# Fitting a helical minibinder to a cyclic nucleotide-binding domain

How do you cover a greasy helical surface while also satisfying the charged and polar groups on the strands and loops beside it? That is the problem posed by this site on a cyclic nucleotide-binding domain-containing protein from Flavonifractor sp. An306. All structures and binding effects here are model predictions, so experiments might disagree.

Target sequence: MSKGAEAVHKELFLEKCLNLSDQSVVQKLLEDAQTIHVKQNSLLIEAGEIQQQVLVLVRGVARGFLLDADGRDITDCFVYRQGELLMGCNALGTPSLISLETMRDCELLSIPLSRVLPLMDENPTLLKCYIQFLLKGLDRHWEGKMLQ

Starting binder, a three-helix protein of 93 residues: PTLEEQLDRRKRLLAYKQVQARMFGGNGFVLQELIVVLKKFKKVGGDPKELKKWEKDLKRAQEEAKIEAKEIEEIEKEVEKLEKEVEEERRRR

The predicted pose of the binder on its target:
Amino acid sequence: MSKGAEAVHKELFLEKCLNLSDQSVVQKLLEDAQTIHVKQNSLLIEAGEIQQQVLVLVRGVARGFLLDADGRDITDCFVYRQGELLMGCNALGTPSLISLETMRDCELLSIPLSRVLPLMDENPTLLKCYIQFLLKGLDRHWEGKMLQ
Amino acid sequence: PTLEEQLDRRKRLLAYKQVQARMFGGNGFVLQELIVVLKKFKKVGGDPKELKKWEKDLKRAQEEAKIEAKEIEEIEKEVEKLEKEVEEERRRR
Repeated sequence: MSKGAEAVHKELFLEKCLNLSDQSVVQKLLEDAQTIHVKQNSLLIEAGEIQQQVLVLVRGVARGFLLDADGRDITDCFVYRQGELLMGCNALGTPSLISLETMRDCELLSIPLSRVLPLMDENPTLLKCYIQFLLKGLDRHWEGKMLQ
Repeated sequence: PTLEEQLDRRKRLLAYKQVQARMFGGNGFVLQELIVVLKKFKKVGGDPKELKKWEKDLKRAQEEAKIEAKEIEEIEKEVEKLEKEVEEERRRR
């Protein structure tokens, strides 16, 4: 329910995205945060869409994909780790490069982009979390390349 | 495998690598966004030691992206060659 979900989402955000010592930023983010539930095989983000929320995975599995020139579906990534961001592979506030769909029923934490962006402009801890998210994407890419 | 099968395999590999380059290439999302947010991190008083480390990571990733871009060029040439070979084979039929 909302109490248990809020506590889990706060801990997920602190553990995965923010330094625990910056509780004031966490509280500001959570003021407008909502838990959402999405059934499997649902479109979360359509390519070309400008996301108005940051989505954090609480549980479930999603994938990013796009269509090539021949209309062929190419999987870009899977999102399955708790606390990961579901993003359309674009700068926040710009049109998404890819589509995202659920592969399983998902529970997500949704935070308005209007809350996130001003905090990132002032807070190096929140920027650090975003930088680390981007660097983890590079690490996964290089791991996949080394495996073939 | 037939020439057509070889062509299909190389085209699928090319498409996959082109998708990866949109995200991890030199002009892709991840590297371009890192450039922007590292500048912002410095501006808002982020830890200089962390910034220096991440700038080194970014430079390494840019170098890898150049290697990957050359790999894509090579695959593009292979696809072009196979397309010509398939077309020639079809004419003989």

Every swap is in the binder. Each mutant is built on and compared with the best design so far, called the template.

## Tyr16 to Trp, Glu68 to Leu

Problem: What do greasier side chains on helices 1 and 3 do?

Solution: Predicted binding is essentially unchanged, and the template stays. Trp16 rests on target Ile74, which tyrosine only grazes. Leu68 gives up glutamate's hydrogen bond to target His141 and salt bridge to Lys145. Gain and loss may cancel, or both may be minor.

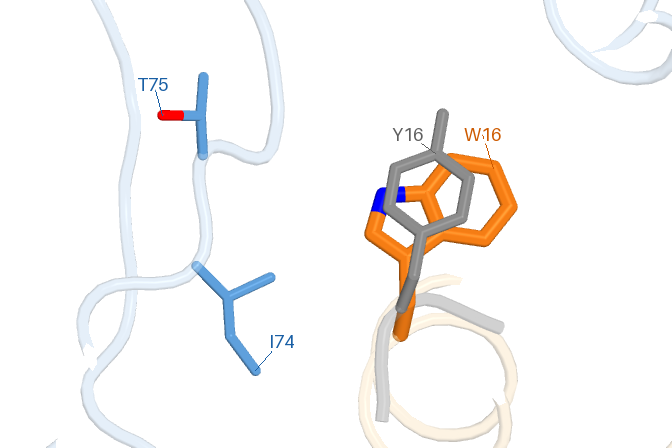
Tyr16 to Trp beside target Ile74 and Thr75, with the old side chain gray, the new orange and target residues blue. In every panel, a dashed line is a polar contact in that particular model; only those that persist from model to model count as bonds in the text.

## Arg22 to Lys, Leu34 to Val, Lys40 to Asn, Glu68 to Val

Problem: How does the complex take shorter side chains on every helix?

Solution: The swaps are predicted to weaken binding and are dropped. Asn40 loses the salt bridge to target Asp121, and Val68 trades its polar partners for contact with target Trp142. Val34 still touches target Leu134 and Leu135, perhaps less snugly. Position 22 stays peripheral.

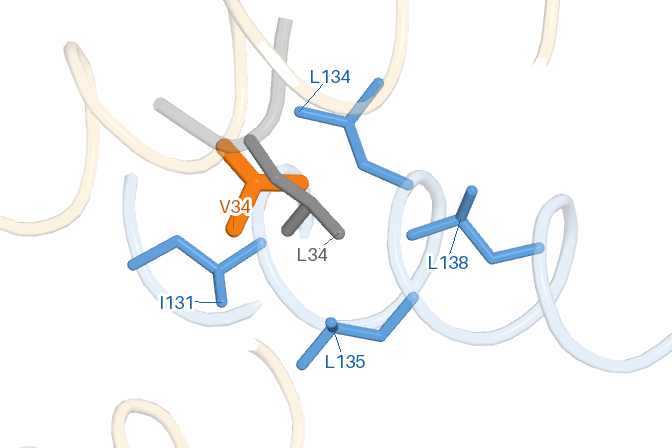
Leu34 to Val among target Ile131, Leu134, Leu135 and Leu138.

## Tyr16 to Phe, Glu33 to Asp

Problem: What follows from removing a hydroxyl and shortening an acid?

Solution: The complex is predicted to be about as stable, so the template stands. Phe16 settles against target Ile74. On helix 2, Asp33 loses contact with target Leu134 but keeps the hydrogen bond to Tyr130, which may explain the tolerance.

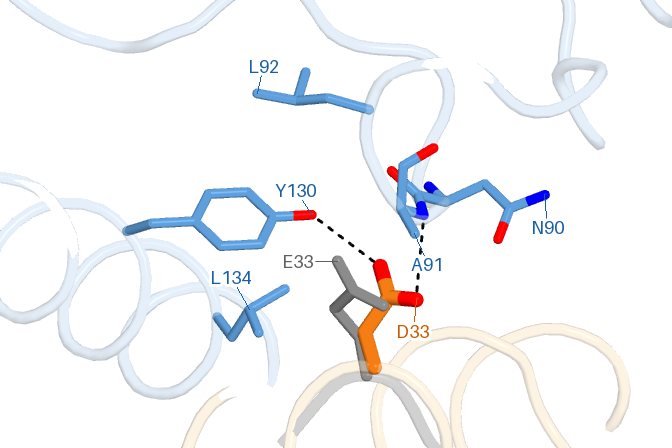
Glu33 to Asp near target Ala91, Tyr130 and Leu134.

## Ala15 to Leu, Arg22 to Gln, Phe29 to Ile, Ala in place of Val30

Problem: What does redistributing bulk across helices 1 and 2 do?

Solution: This mutant is predicted to strengthen binding and becomes the template. Leu15 reaches target Leu66 and Asp68, and the binder's Arg12 gains a salt bridge to that aspartate. Ile29 lies against target Ala91 and Leu97, whereas phenylalanine meets Cys89, Asn90 and Leu134. Ala30 keeps only target Leu138, and Gln22 remains marginal. A closer fit to the strands and loops is plausible, but no single swap can take the credit.

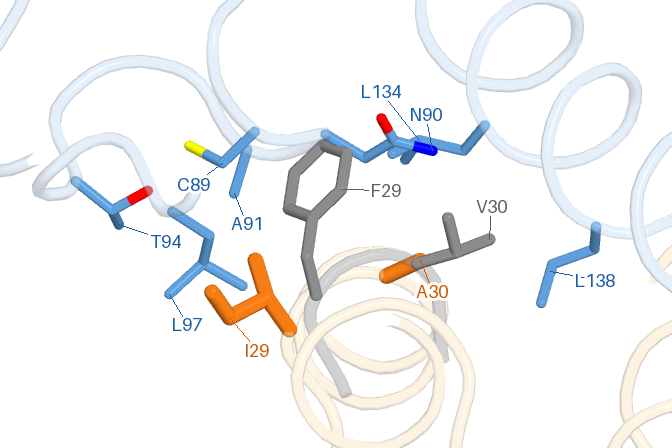
Phe29 to Ile and Val30 to Ala near target Cys89, Ala91, Leu97 and Leu138.

## Arg12 to Glu, Gln20 to Ser, Phe24 to Leu, Glu71 to Tyr

Problem: What comes of a charge reversal alongside these size changes?

Solution: The set is predicted to destabilize the complex and is discarded. Glu12 pairs with target Arg72 but loses the Asp68 bridge and a hydrogen bond to the Asp73 backbone. Ser20, apparently too short, forfeits hydrogen bonds to target Asp76 and His141. Leu24 loses target Asn90, while Tyr71 exchanges the Lys145 bridge for a hydrogen bond to target Gln148.

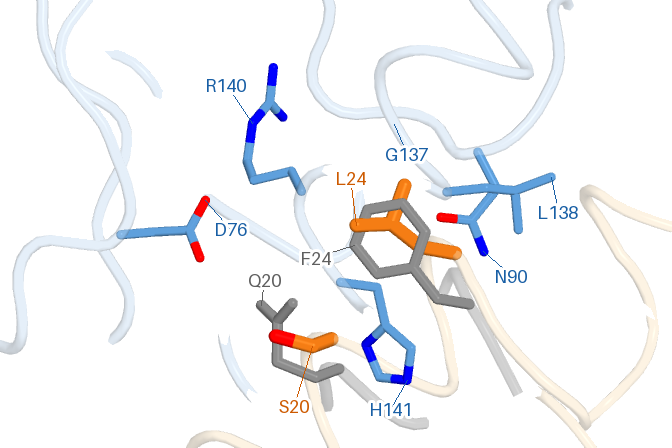
Phe24 to Leu and Gln20 to Ser near target Asp76, Leu138 and His141.

## Gln20 to Tyr, Ala30 to Ile, Glu33 to Val, Glu68 to Met

Problem: How does a more hydrophobic face fare?

Solution: It is predicted to diminish binding, leaving the template in place. Tyr20 and Ile30 touch more of the target. However, Tyr20 and Met68 both lose hydrogen bonds to target His141, and Val33 cannot bond to target Tyr130. The extra packing seemingly fails to repay those losses.

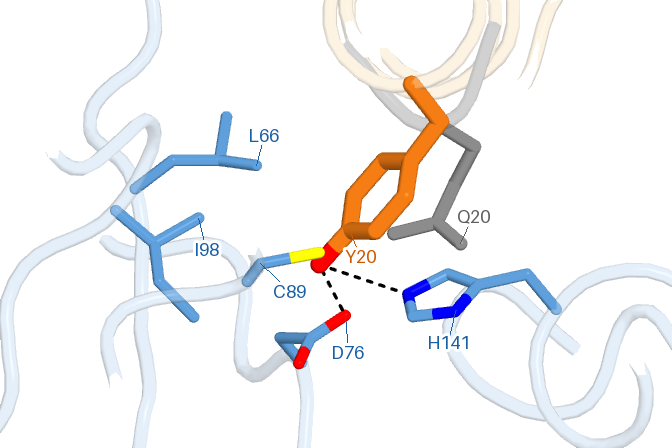
Gln20 to Tyr beside target Asp76, Cys89 and His141.

## Ala61 to Gly, Glu64 to Ser

Problem: What happens when helix 3 is trimmed?

Solution: Binding is predicted to hold steady, and neither swap is kept. Position 61 only brushes the target before and after, and Ser64 still meets target Trp142. The acid at 64 thus looks dispensable.

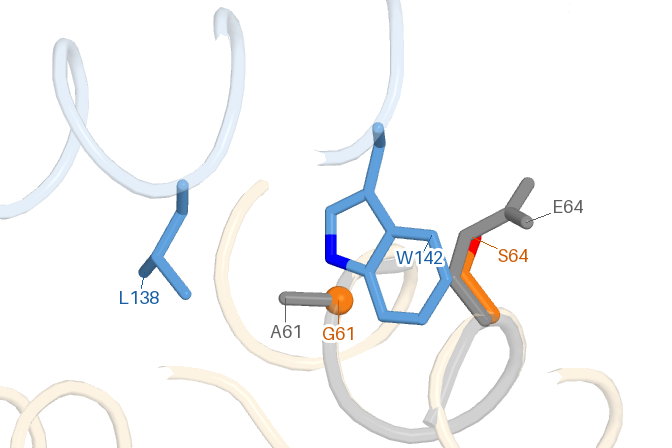
Glu64 to Ser and Ala61 to Gly near target Leu138 and Trp142.

## Phe24 to Glu, Arg60 to His

Problem: What do an added acid and a replaced arginine do?

Solution: Together they are predicted to weaken binding and are rejected. Glu24 keeps target His141 but leaves Asn90, Gly137 and Leu138; a carboxylate probably suits this largely nonpolar patch poorly. On helix 3, His60 touches target Trp142 but loses the salt bridge to Asp139.

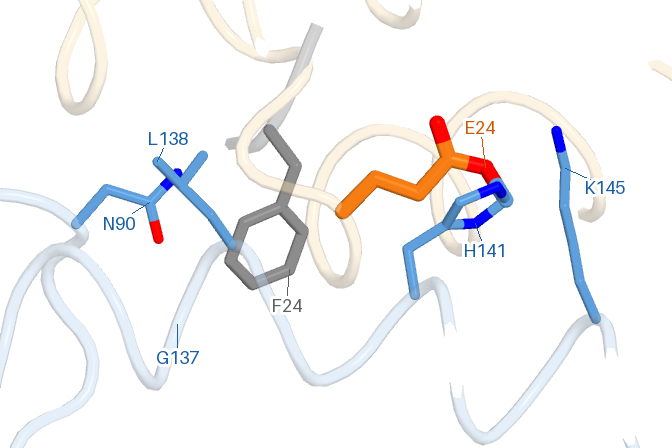
Phe24 to Glu near target Gly137, Leu138 and His141.

## Val19 to Leu, Leu34 to Trp, Val44 to Asn, Trp54 to Ser

Problem: What results from reshaping these hydrophobic positions?

Solution: The mutant is predicted to destabilize the complex severely and is dropped. It finds no reliable binding position, so its contacts are unknown. Trp34 may crowd target Leu134 and Leu135, while Ser54 would remove the ring covering target Lys128, Ile131 and Leu135.

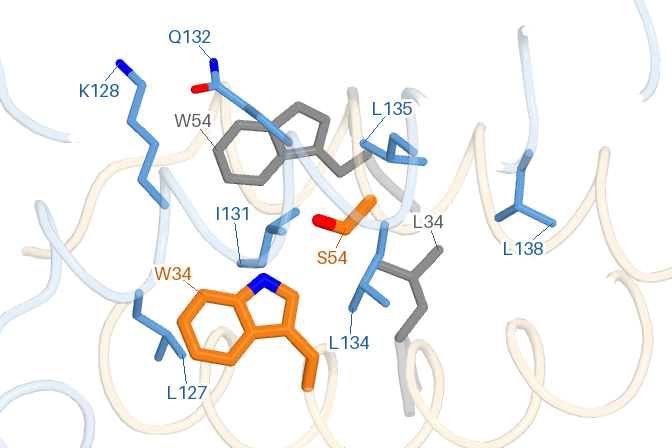
Leu34 to Trp and Trp54 to Ser, overlaid on the template's pose, near target Ile131, Leu134 and Leu135.

## Asp8 to Tyr, Arg12 to Ile, Gln22 to Trp, Asp57 to Trp

Problem: How do bulky replacements for polar residues perform?

Solution: They are predicted to diminish binding, so the template remains. Trp22 gains target Leu97, and Trp57 spreads over target Leu135, Leu138, Met146 and Leu147. Yet Tyr8 and Ile12 lose their salt bridges to target Arg72 and Asp68, and the binder's Leu15 and Tyr16 lose contacts too. Helix 1 seems to come loose.

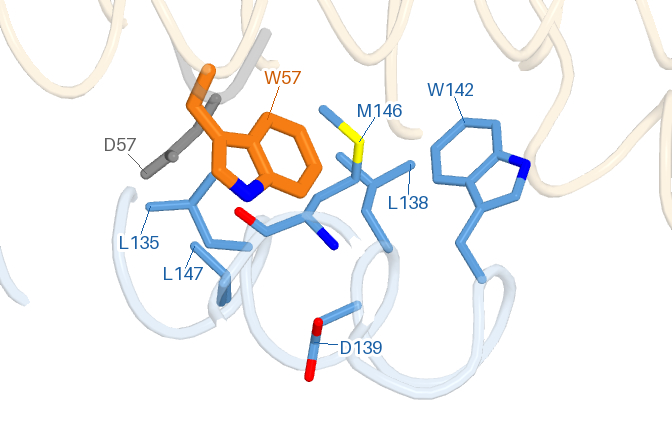
Asp57 to Trp among target Leu135, Leu138, Met146 and Leu147.

## Phe24 to Tyr, Leu34 to Ile, Arg60 to Tyr, Ala65 to Gln

Problem: What do two tyrosines, a leucine isomer and an amide bring?

Solution: This combination is predicted to weaken binding sharply and is discarded. Tyr24 and Ile34 keep most of their partners, but Tyr60 loses the bridge to target Asp139, and Gln65 makes no lasting contact. The binder's Ala30 and Leu31 leave target Leu138. These changes do not fully explain so large a drop.

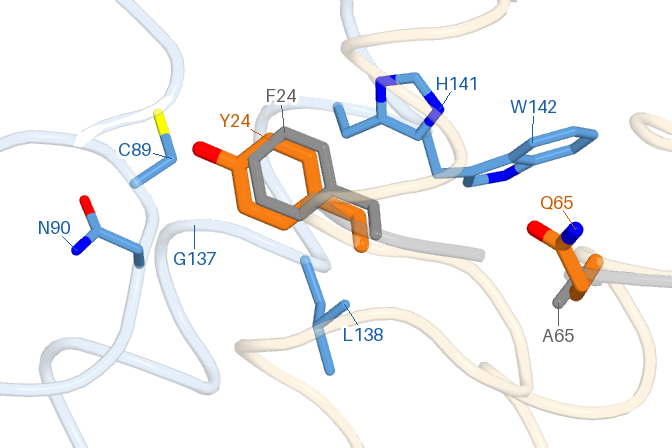
Phe24 to Tyr and Ala65 to Gln near target Leu138, His141 and Trp142.

## Phe41 to Tyr, Glu64 to Met

Problem: What does adding a hydroxyl and removing a charge do?

Solution: The pair is predicted to stabilize the complex, giving a new template. On helix 2, Tyr41 retains target Pro124, Leu127 and Ile131 and adds Lys128. Met64 meets target Trp142 as glutamate does, but its flexible, nonpolar chain may suit the ring better. Either swap could be responsible.

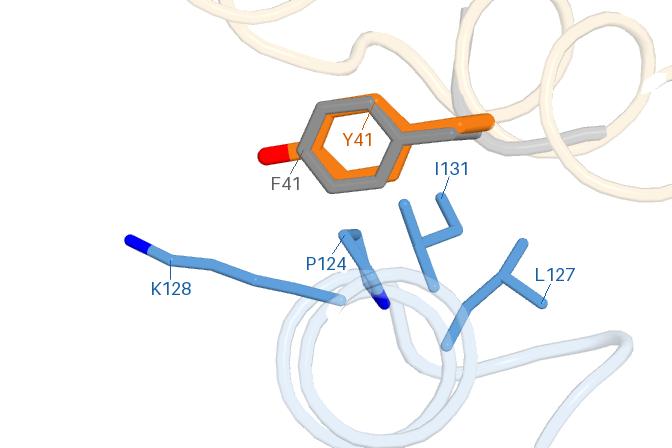
Phe41 to Tyr against target Pro124, Leu127, Lys128 and Ile131.

## Met23 to Lys, Phe24 to Pro, Ile29 to Phe, Met64 to Tyr

Problem: How does the binder respond to a lysine, a proline and two aromatics?

Solution: Binding is predicted to diminish greatly, and the template is retained. Lys23 loses target Cys89, Asn90 and Leu97. Pro24 abandons target Leu138, His141 and Trp142, and may distort helix 1. Phe29 meets only target Asn90, while Tyr64 stays on Trp142.

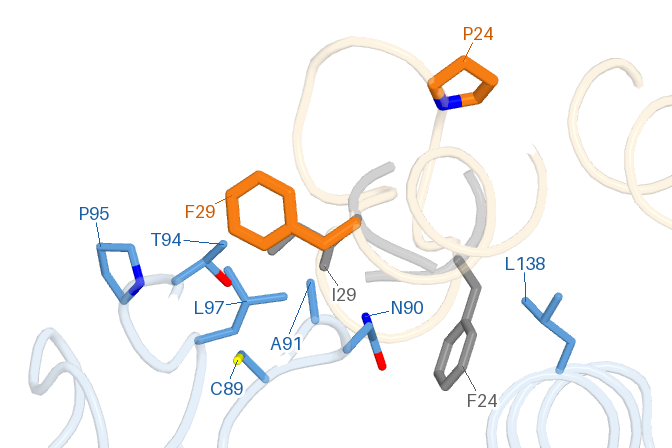
Ile29 to Phe and Phe24 to Pro near target Asn90, Leu97 and Leu138.

## Ile29 to Phe, Glu33 to Asp

Problem: What happens with these helix 2 swaps together?

Solution: They are predicted to destabilize the complex and are not kept. Phe29 holds target Leu97 and gains Asn90 but loses Ala91 and Thr94. Asp33 still bonds to target Tyr130. Since aspartate is tolerated on the starting template, suspicion leans toward the ring at 29.

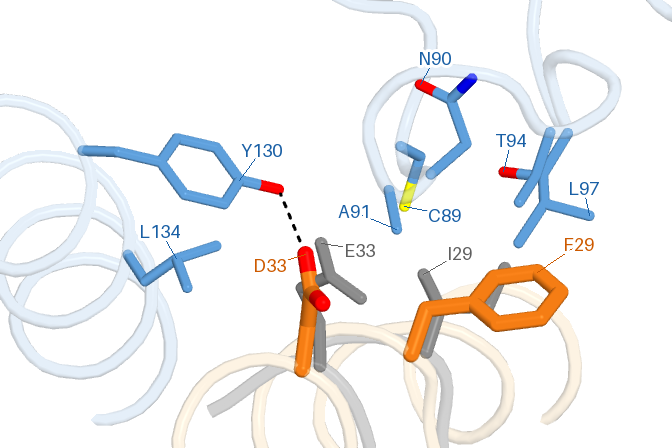
Glu33 to Asp and Ile29 to Phe near target Ala91, Thr94, Leu97 and Tyr130.

## Phe24 to Ala, Glu33 to Ile

Problem: What if a ring and an acid both become aliphatic?

Solution: The mutant is predicted to weaken binding drastically and is rejected. Ala24 uncovers target Leu138 and Trp142. Ile33 touches target Tyr130 but cannot hydrogen-bond to it, and the binder's Met23 loses target Cys89 and Asn90. The middle of the interface appears to loosen.

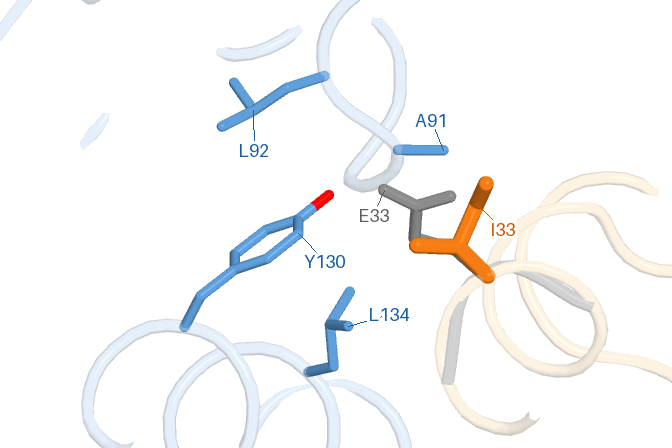
Glu33 to Ile near target Ala91, Tyr130 and Leu134.

## Phe24 to Met, Leu34 to Lys, Lys40 to Arg, Met64 to Asn

Problem: How do these flexible and polar replacements fare?

Solution: They are predicted to destabilize the complex profoundly, so the template stays. No trustworthy arrangement emerges. One likely cause is Lys34, which would bury a charge against target Leu134 and Leu135, although the other swaps may contribute.

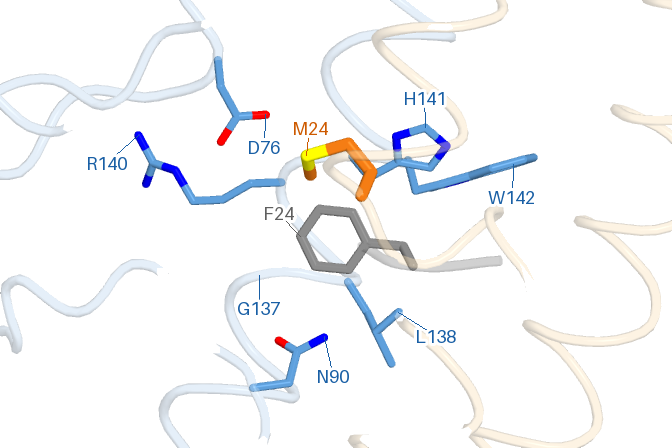
Phe24 to Met near target Leu138, His141 and Trp142.

## Phe24 to Pro, Val44 to Ser, Ala61 to Val, Ala69 to Val

Problem: What do proline, serine and two valines do together?

Solution: The swaps are predicted to diminish binding and are dropped. Pro24 again has no stable partner, and Ser44 only skims target Pro124. Val61 and the binder's Asn27 reach target Leu138, perhaps partly replacing the ring. Position 69 stays clear of the target.

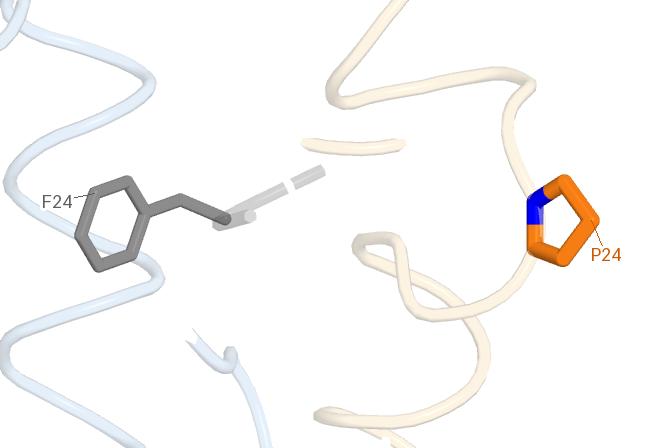
Phe24 to Pro, with the template overlaid on the mutant's pose and no target residue close enough to draw.

## Arg12 to Ala, Leu31 to Phe, Glu33 to Asn, Ala65 to Gly

Problem: What comes of removing two charges while resizing two small contacts' side chains?

Solution: The result is predicted to weaken binding, and the template stands. Ala12 loses all of arginine's partners, and the binder's Asp8 loses its bridge to target Arg72. Phe31 and Gly65 only graze target Leu138 and Trp142, respectively. Asn33 keeps the bond to target Tyr130 and adds bonds to the Cys89 and Asn90 backbone, so the cost may lie elsewhere.

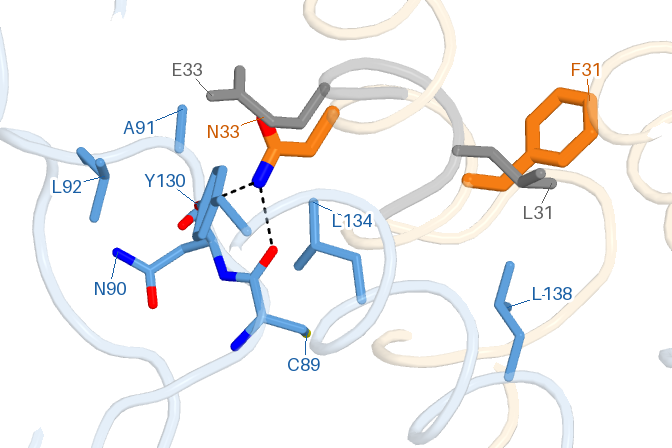
Glu33 to Asn and Leu31 to Phe near target Cys89, Asn90, Tyr130 and Leu138.

## What this target wants

The best design carries Leu15, Gln22, Ile29, Ala30, Tyr41 and Met64. It is predicted to strengthen binding over the start, with a confidently modelled interface.

Final sequence: PTLEEQLDRRKRLLLYKQVQAQMFGGNGIALQELIVVLKKYKKVGGDPKELKKWEKDLKRAQEMAKIEAKEIEEIEKEVEKLEKEVEEERRRR

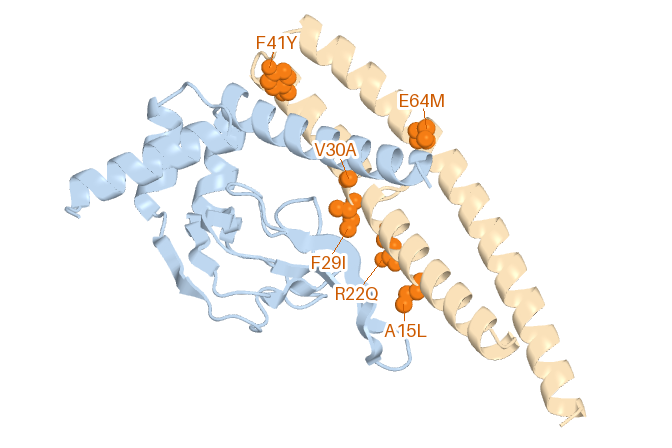
The final complex, with the target pale blue, the binder pale orange and changed side chains as orange spheres.

The predictions favor a nonpolar core along the target's helical surface: binder Phe24 over Leu138 and His141, Leu34 against Leu134 and Leu135, and Val37, Tyr41 and Trp54 around Ile131. At its edges they favor medium-sized nonpolar side chains, with binder Leu15 on target Leu66, Met23 and Ile29 on the loops, and Met64 on Trp142.

They also favor matched polar partners: binder Asp8 with target Arg72, Arg12 with Asp68, Gln20 with Asp76 and His141, Lys40 with Asp121, and a hydrogen-bonding side chain at 33 with Tyr130. Binder positions 16 and 68 look more forgiving.

Every mutant replacing Arg12, Phe24 or Leu34 is predicted to bind less well, though always with other swaps present. The predictions argue against charge in the core, proline at 24, phenylalanine at 29, and stripping helix 1 of its polar anchors to gain hydrophobic contact elsewhere.